Client: The target is a DUF1801 domain-containing protein from Leeia, possibly just one domain of it: MITPPSAAVLDWLARWPEPCATLLLQLRVQLLDAQPLQERLNLGWQGLAFHHATAGYVCGLFPQRDGAVHLLFEHGVELHDPQQRLLGDGKRCRHLRFETTDDVAGDELLGWLAEAVAIGQARKRR

The starting design is a 71-residue minibinder: SIATEFGVQRMRLILESHGLKDEPEFKDAYLAILNAYKAKGGKATDEENAQFLAQLAELEKRVLAEYARRQ

Predicted structure:
Amino acid sequence: MITPPSAAVLDWLARWPEPCATLLLQLRVQLLDAQPLQERLNLGWQGLAFHHATAGYVCGLFPQRDGAVHLLFEHGVELHDPQQRLLGDGKRCRHLRFETTDDVAGDELLGWLAEAVAIGQARKRR
Amino acid sequence: SIATEFGVQRMRLILESHGLKDEPEFKDAYLAILNAYKAKGGKATDEENAQFLAQLAELEKRVLAEYARRQ
Repeated sequence: MITPPSAAVLDWLARWPEPCATLLLQLRVQLLDAQPLQERLNLGWQGLAFHHATAGYVCGLFPQRDGAVHLLFEHGVELHDPQQRLLGDGKRCRHLRFETTDDVAGDELLGWLAEAVAIGQARKRR
Repeated sequence: SIATEFGVQRMRLILESHGLKDEPEFKDAYLAILNAYKAKGGKATDEENAQFLAQLAELEKRVLAEYARRQ
């Protein structure tokens, strides 16, 4: 069983629209179940950041006022994405937009997450 | 009040994240608070809002105690 979020995370989520708060908790469970991540609330970013012991900052969940949640990968441009399904036009980060948990196939999400961890680990070894 | 509205949403998230949202004891207690608040039609007094927040705080204690017991 995944440990419930801290009081600070719950207080923060209570200020967001119900659809994205619920969706964020569901995605949080998927991420924490898949990789050994430590969640850190970042009020400046208005997001829940996920760090890995040997990879550093890997990804974050960012609730949106329209009810969606963005999953941002810190080094998203390095992820294998031949069909260009990752969103964003920056030089480093890419994200996925979720309106439901089904917007990205679970295996595909877990594959990108594992790759993001590996990229972070490789960058820390440099 | 805005504080009570945040408190009600926070409690729903607590129940969901602790796996208790469908448990009758907790579901019924939550809905009793929510429905009593809704019955005020946005016109709850400061004293009534304080009472709702106190009820939410007590329900949270029960949730945390039950979650701890199941661990």

Where do they meet?

Consultant: The site spans target helix residues A7, L10, D11, L13, A14, R15, E18, A21, T22 and L25, and loop residues P4, P5, W16 and P17. The binder presents its first helix, plus Y67 from its third. All structures and outcomes here are computed, not measured.

Client: In the first round, binder F6 rests on target R15, Y67 lies against target M1 and P4, and Q71 grazes target M1. Tell me if F6Y, Y67A and Q71S compromise predicted binding.

Consultant: Yes, severely: no reliable complex is predicted. Alanine gives up the ring that covers target P4, which may matter, but the three mutations can't be judged separately.

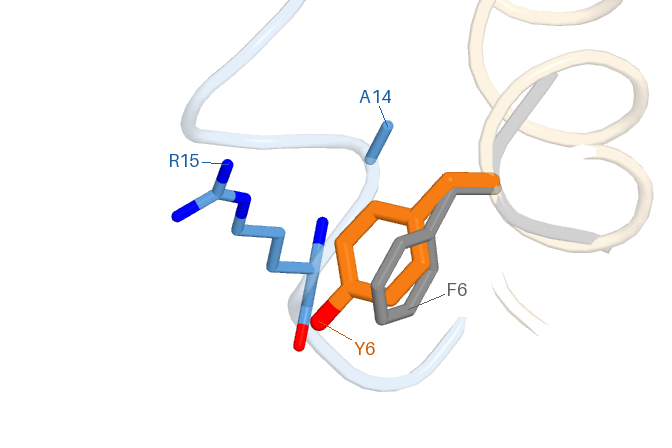
F6Y overlaid on the earlier pose near target A14 and R15, with the old side chain gray, the new one orange and target residues blue. In every panel, a dashed line is a polar contact in that particular model; the description keeps to bonds found in a majority of the models.

Client: Binder R12 lies along target E18, forms a salt bridge with it and hydrogen-bonds to target T22. Explain whether R12H gains or loses predicted affinity compared with the running best, still the starting design.

Consultant: It loses predicted affinity. Histidine hydrogen-bonds to target E18, but the salt bridge and the bond to T22 are gone. It is probably too short, and too seldom charged, to replace arginine.

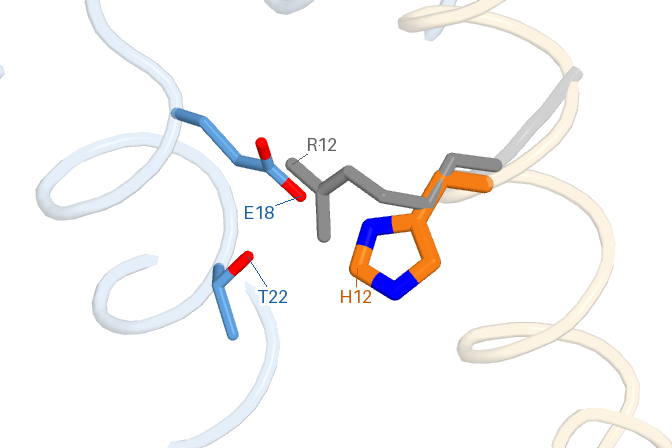
R12H beside target E18 and T22.

Client: Binder R10 forms a salt bridge with target D11, binder L13 nestles against target L13, A21 and L25, and Y67 covers target M1 and P4. Is the R10Y, L13V, Y67E variant expected to bind less well than the running best?

Consultant: Yes, far less well, and its placement is uncertain. Losing a charge pair, shortening a hydrophobic side chain and replacing a ring with an acid could each contribute.

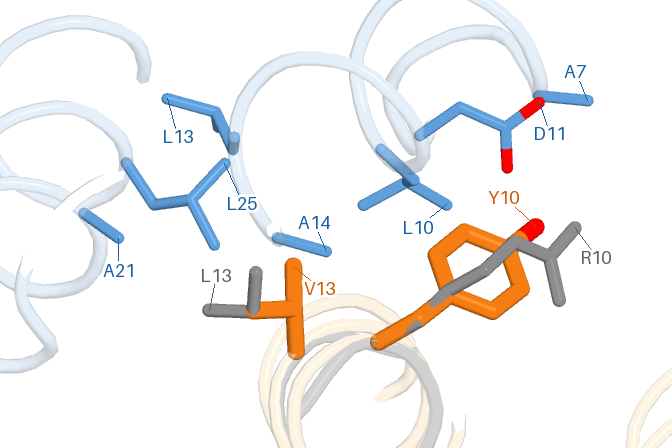
R10Y and L13V overlaid on the earlier pose near target D11, L13, A21 and L25.

Client: Binder F6 meets target R15, while R10 and R12 pair with target D11 and E18. Tell me if F6T, R10S and R12V compromise modelled binding.

Consultant: They do, badly, and no dependable pose emerges. Serine and valine can't form salt bridges, so I suspect the unpartnered target acids, though F6T may play a part.

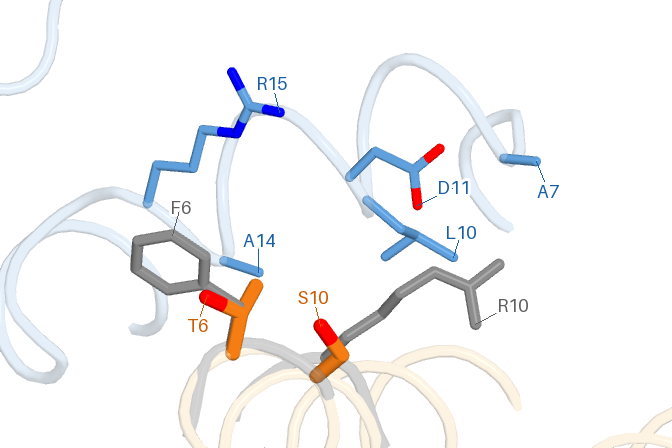
R10S and F6T overlaid on the earlier pose near target D11, A14 and R15.

Client: Binder F6 leans on target R15, while L31 and L34, in the second helix, make no lasting target contact. Explain whether F6V, L31E and L34K gain or lose predicted affinity.

Consultant: They gain a great deal in the prediction, and this variant becomes the running best. V6 sits against both target A14 and R15, and binder R10 now reaches A14 too. The compact valine may let the helix settle more snugly. Binder E31 and K34 remain off the interface, but could help the helix indirectly, so valine can't take sole credit.

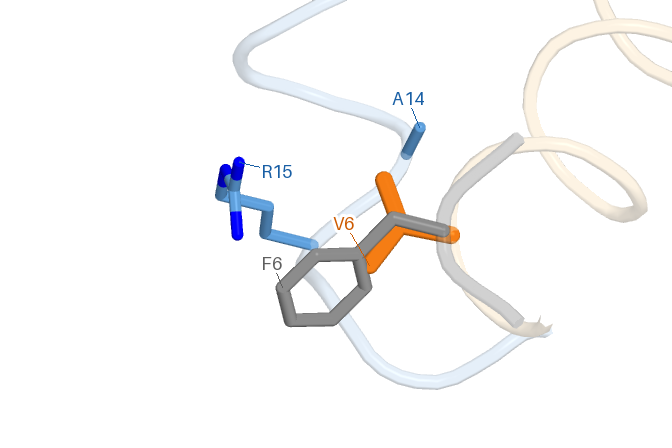
F6V beside target A14 and R15.

Client: Binder L13 now contacts target L13, A14, A21 and L25. Is the L13T variant predicted to bind less well than the running best?

Consultant: Yes, much less well. This mutation alone leaves no credible modelled complex. Threonine is shorter and partly polar, so it probably underfills this hydrophobic patch while bringing in a hydroxyl that needs a partner.

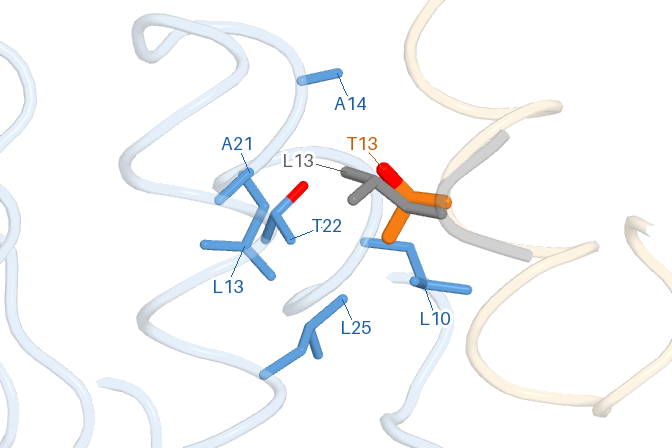
L13T among target L13, A14, A21 and L25.

Client: Binder I14 brushes target L10, S17 sits on target P5, and H18 on target P4. Tell me if I14L, S17W and H18W compromise predicted binding.

Consultant: Yes, heavily, and the binder can't be placed with confidence. Two tryptophans may be too bulky beside the target's prolines. The combination says little about I14L itself.

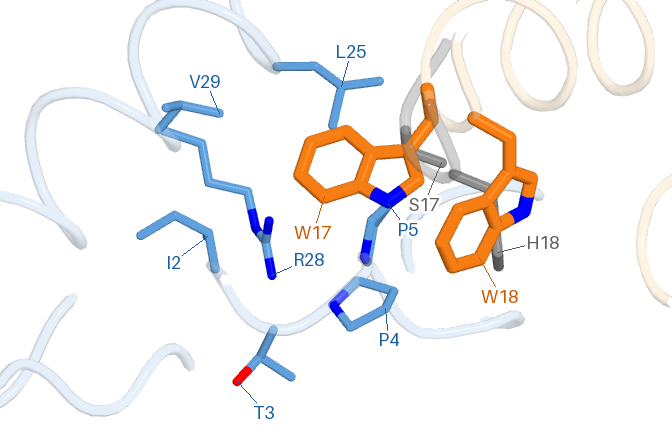
S17W and H18W near target P4, P5 and L25.

Client: Binder R10 engages target D11 and A14, binder L13 fills the hydrophobic patch, and S17 touches target P5. Explain whether R10Y, L13W and S17L gain or lose modelled affinity.

Consultant: They lose a lot of it, with no trustworthy pose. Tyrosine removes the charge facing target D11, and the larger tryptophan and leucine may crowd the interface. Any of these could be responsible.

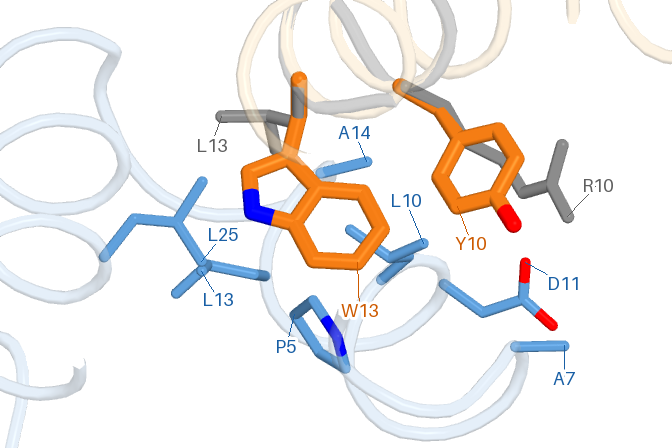
L13W and R10Y overlaid on the earlier pose near target D11, L13, A14 and L25.

Client: Take binder R10 and L13 again, with those same contacts, and Y67, which rests on target P4. Is the R10L, L13M, Y67S variant expected to bind less well than the running best?

Consultant: Yes, by a wide margin, and its position is unresolved. Methionine is a fairly conservative replacement for leucine, but the salt bridge and the tyrosine ring disappear with it, so its own effect is unknown.

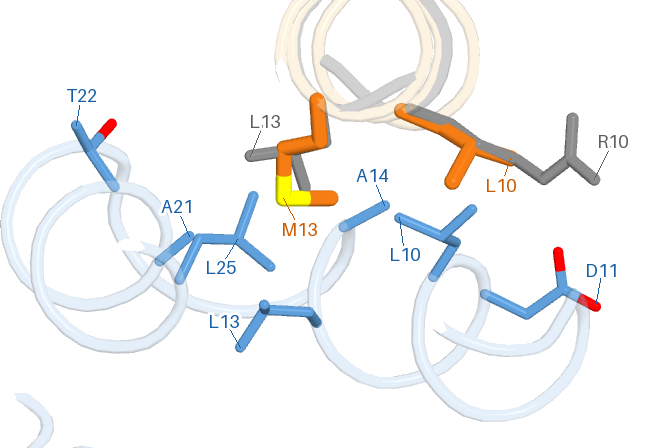
L13M and R10L overlaid on the earlier pose near target D11, L13, A21 and L25.

Client: Binder V6 touches target A14 and R15. Binder Q9 lies against A14 and hydrogen-bonds to the backbone of target A14 and W16, while H18 meets target P4. Tell me if V6D, Q9I and H18Y compromise predicted binding.

Consultant: Yes, greatly. Binder D6 only skims target A14 and R15, I9 rests on target E18, and Y18 keeps the P4 contact. Binder L13 also loses target A14. Isoleucine's side chain can't make glutamine's hydrogen bonds, a plausible part of the cost.

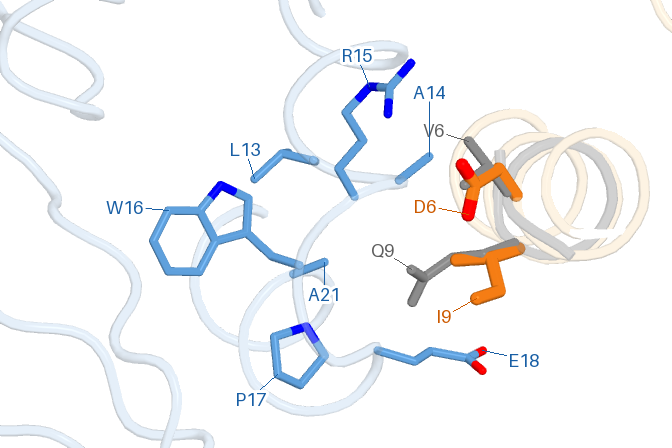
Q9I and V6D near target A14, R15, W16 and E18.

Client: Binder V6 sits by target A14 and R15, R12 holds target E18 and T22, and binder L13 occupies the hydrophobic patch. Explain whether V6T, R12M and L13I gain or lose predicted affinity.

Consultant: The predicted loss is large, and no convincing complex forms. These mutations roughly preserve size, but methionine lacks arginine's charge and isoleucine branches closer to the backbone than leucine. Similar bulk seems insufficient.

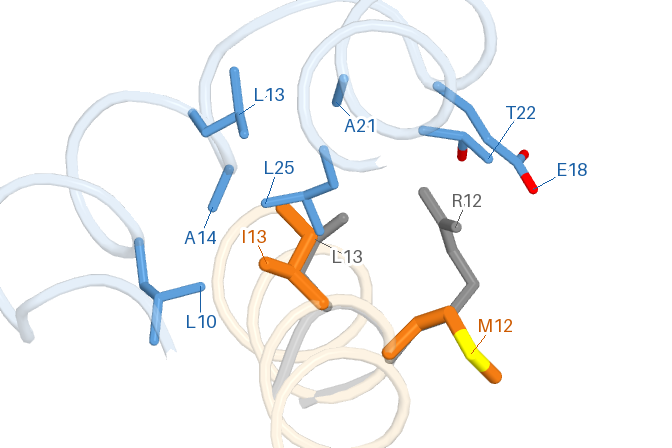
L13I and R12M overlaid on the earlier pose near target L13, E18, T22 and L25.

Client: Binder E16 grazes target T22 and L25, while S17 and H18 touch target P5 and P4. Is the E16Y, S17T, H18L variant predicted to bind less well than the running best?

Consultant: Yes, far less well. Yet binder Y16 lies against target L25, T17 reaches target P5 and L10, L18 retains target P4, and Q9 adds a hydrogen bond to the backbone of target L13. These contacts don't explain the drop.

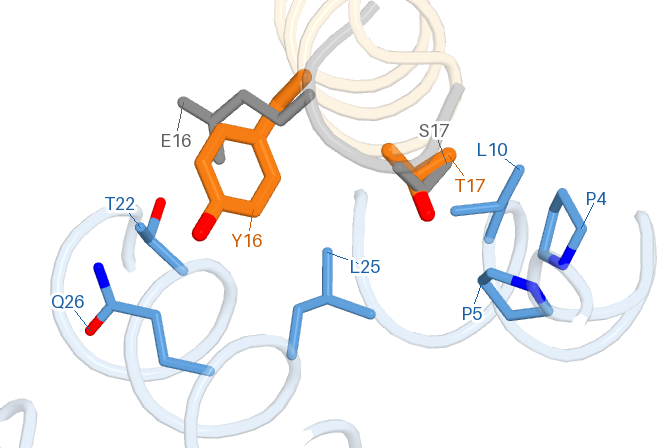
S17T and E16Y near target P5, L10, T22 and L25.

Client: Binder R12 has its salt bridge to target E18 and its hydrogen bond to target T22. Tell me if R12A compromises modelled binding.

Consultant: It does, sharply. Alanine hardly reaches target E18 and makes neither polar interaction. The milder loss with histidine, which keeps a hydrogen bond, suggests that E18 needs a polar partner, preferably a long, positive one.

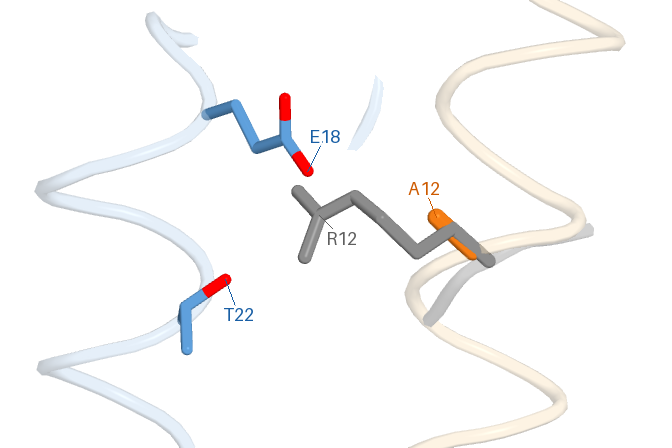
R12A beside target E18 and T22.

Client: Binder Q9 hydrogen-bonds to the backbone of target A14 and W16. Explain whether Q9K gains or loses predicted affinity compared with the running best.

Consultant: It loses predicted affinity. Lysine only brushes those residues, and binder V6 loses its contacts with target A14 and R15. Glutamine's amide can both donate and accept hydrogen bonds, and probably fits this backbone in a way lysine's amine can't.

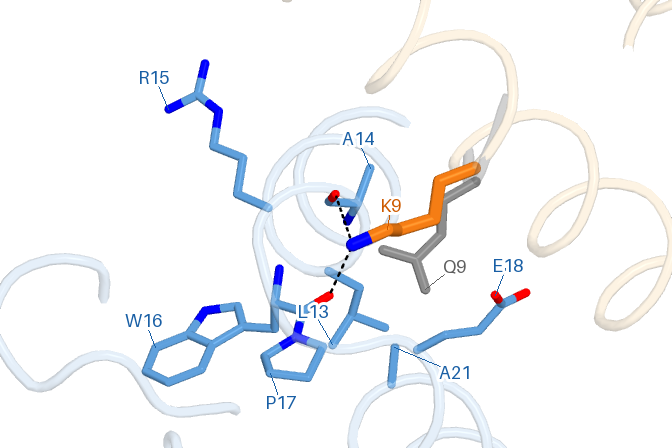
Q9K near target A14, R15 and W16.

Client: Binder V6 contacts target A14 and R15, I14 skims target L10, and E16 skims target T22 and L25. Is the V6R, I14F, E16I variant expected to bind less well than the running best?

Consultant: Yes, less well. Binder F14 and R10 both settle against target L10, and I16 stays marginal. However, R6 keeps only target R15, and binder L13 loses target A14. Placing one arginine beside another may outweigh the added packing, though that isn't isolated.

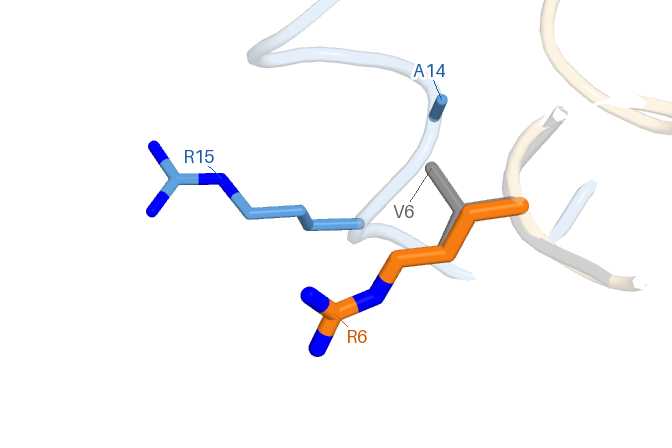
V6R beside target A14 and R15.

Client: Binder I14 has only that glancing contact with target L10. Tell me if I14L alone compromises predicted binding.

Consultant: It doesn't; it strengthens it in the prediction, giving a new running best. Binder L14 lies against target L10, as does binder R10. Leucine branches farther out and favors helices more than isoleucine, which may improve the fit. The loss in the earlier variant containing I14L therefore probably comes from its tryptophans.

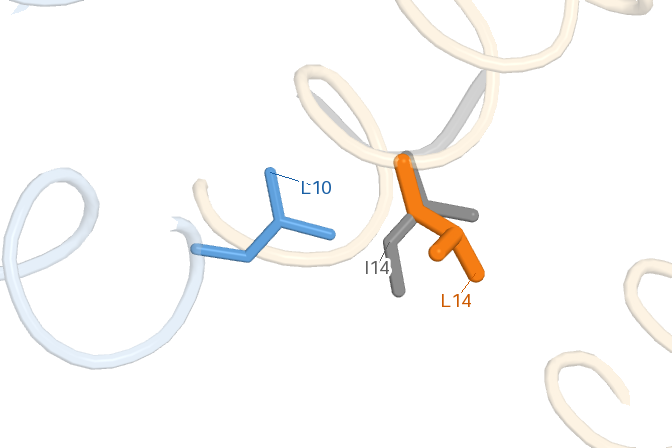
I14L beside target L10.

Client: Binder V6 rests on target A14 and R15. Explain whether V6P gains or loses modelled affinity compared with the running best.

Consultant: Neither; predicted affinity is about the same, so valine stays. Binder P6 keeps target A14 but not R15, and binder L13 loses target A14, suggesting those lost contacts matter little. Proline may be tolerated because it is compact and near the start of the helix.

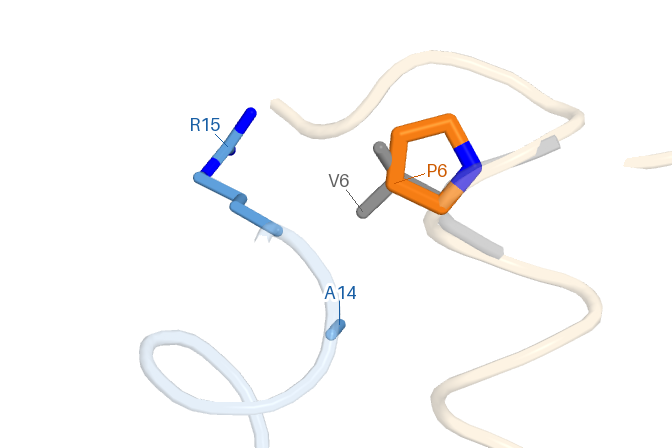
V6P beside target A14 and R15.

Client: Binder S17 sits against target P5. Is the S17A variant predicted to bind less well than the running best?

Consultant: No, about as well, and serine is kept. Alanine preserves the contact with target P5, so the hydroxyl appears dispensable.

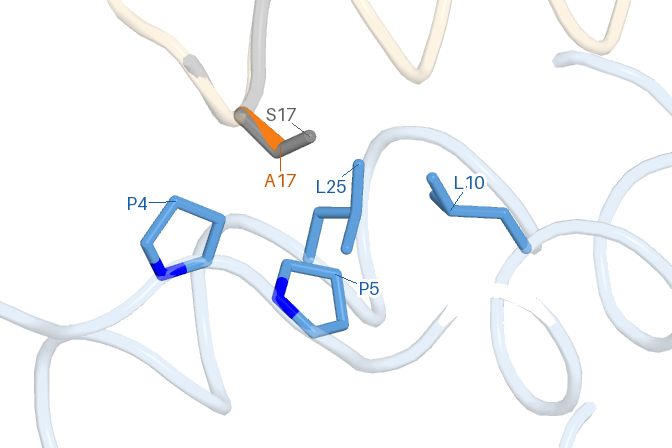
S17A near target P4, P5, L10 and L25.

Client: Which design is best overall, and what does this target want?

Consultant: The best carries F6V, I14L, L31E and L34K. Its modelled interface is confident, and it is predicted to bind far better than the start: SIATEVGVQRMRLLLESHGLKDEPEFKDAYEAIKNAYKAKGGKATDEENAQFLAQLAELEKRVLAEYARRQ

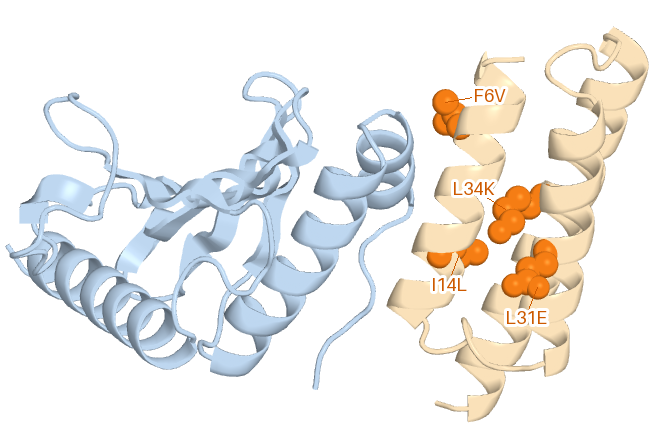
The final complex, with the target pale blue, the binder pale orange and side chains that differ from the start as orange spheres.

The predictions favor a helix with a hydrophobic center and well-matched polar neighbors. Single mutations support leucine at binder position 13 for target L13, A14, A21 and L25, and leucine at 14 for target L10. They also support arginine at 12 for target E18 and T22, and glutamine at 9 for the backbone of target A14 and W16. Compact valine or proline suits binder position 6, and serine or alanine suits 17.

Binder R10, paired with target D11, and H18 and Y67, against target P4, look worth keeping, though they change only in combinations. The predictions argue against a small polar residue at binder position 13, a shorter side chain at 12 and lysine at 9, and more tentatively against charge at 6 or extra bulk beside the target's prolines.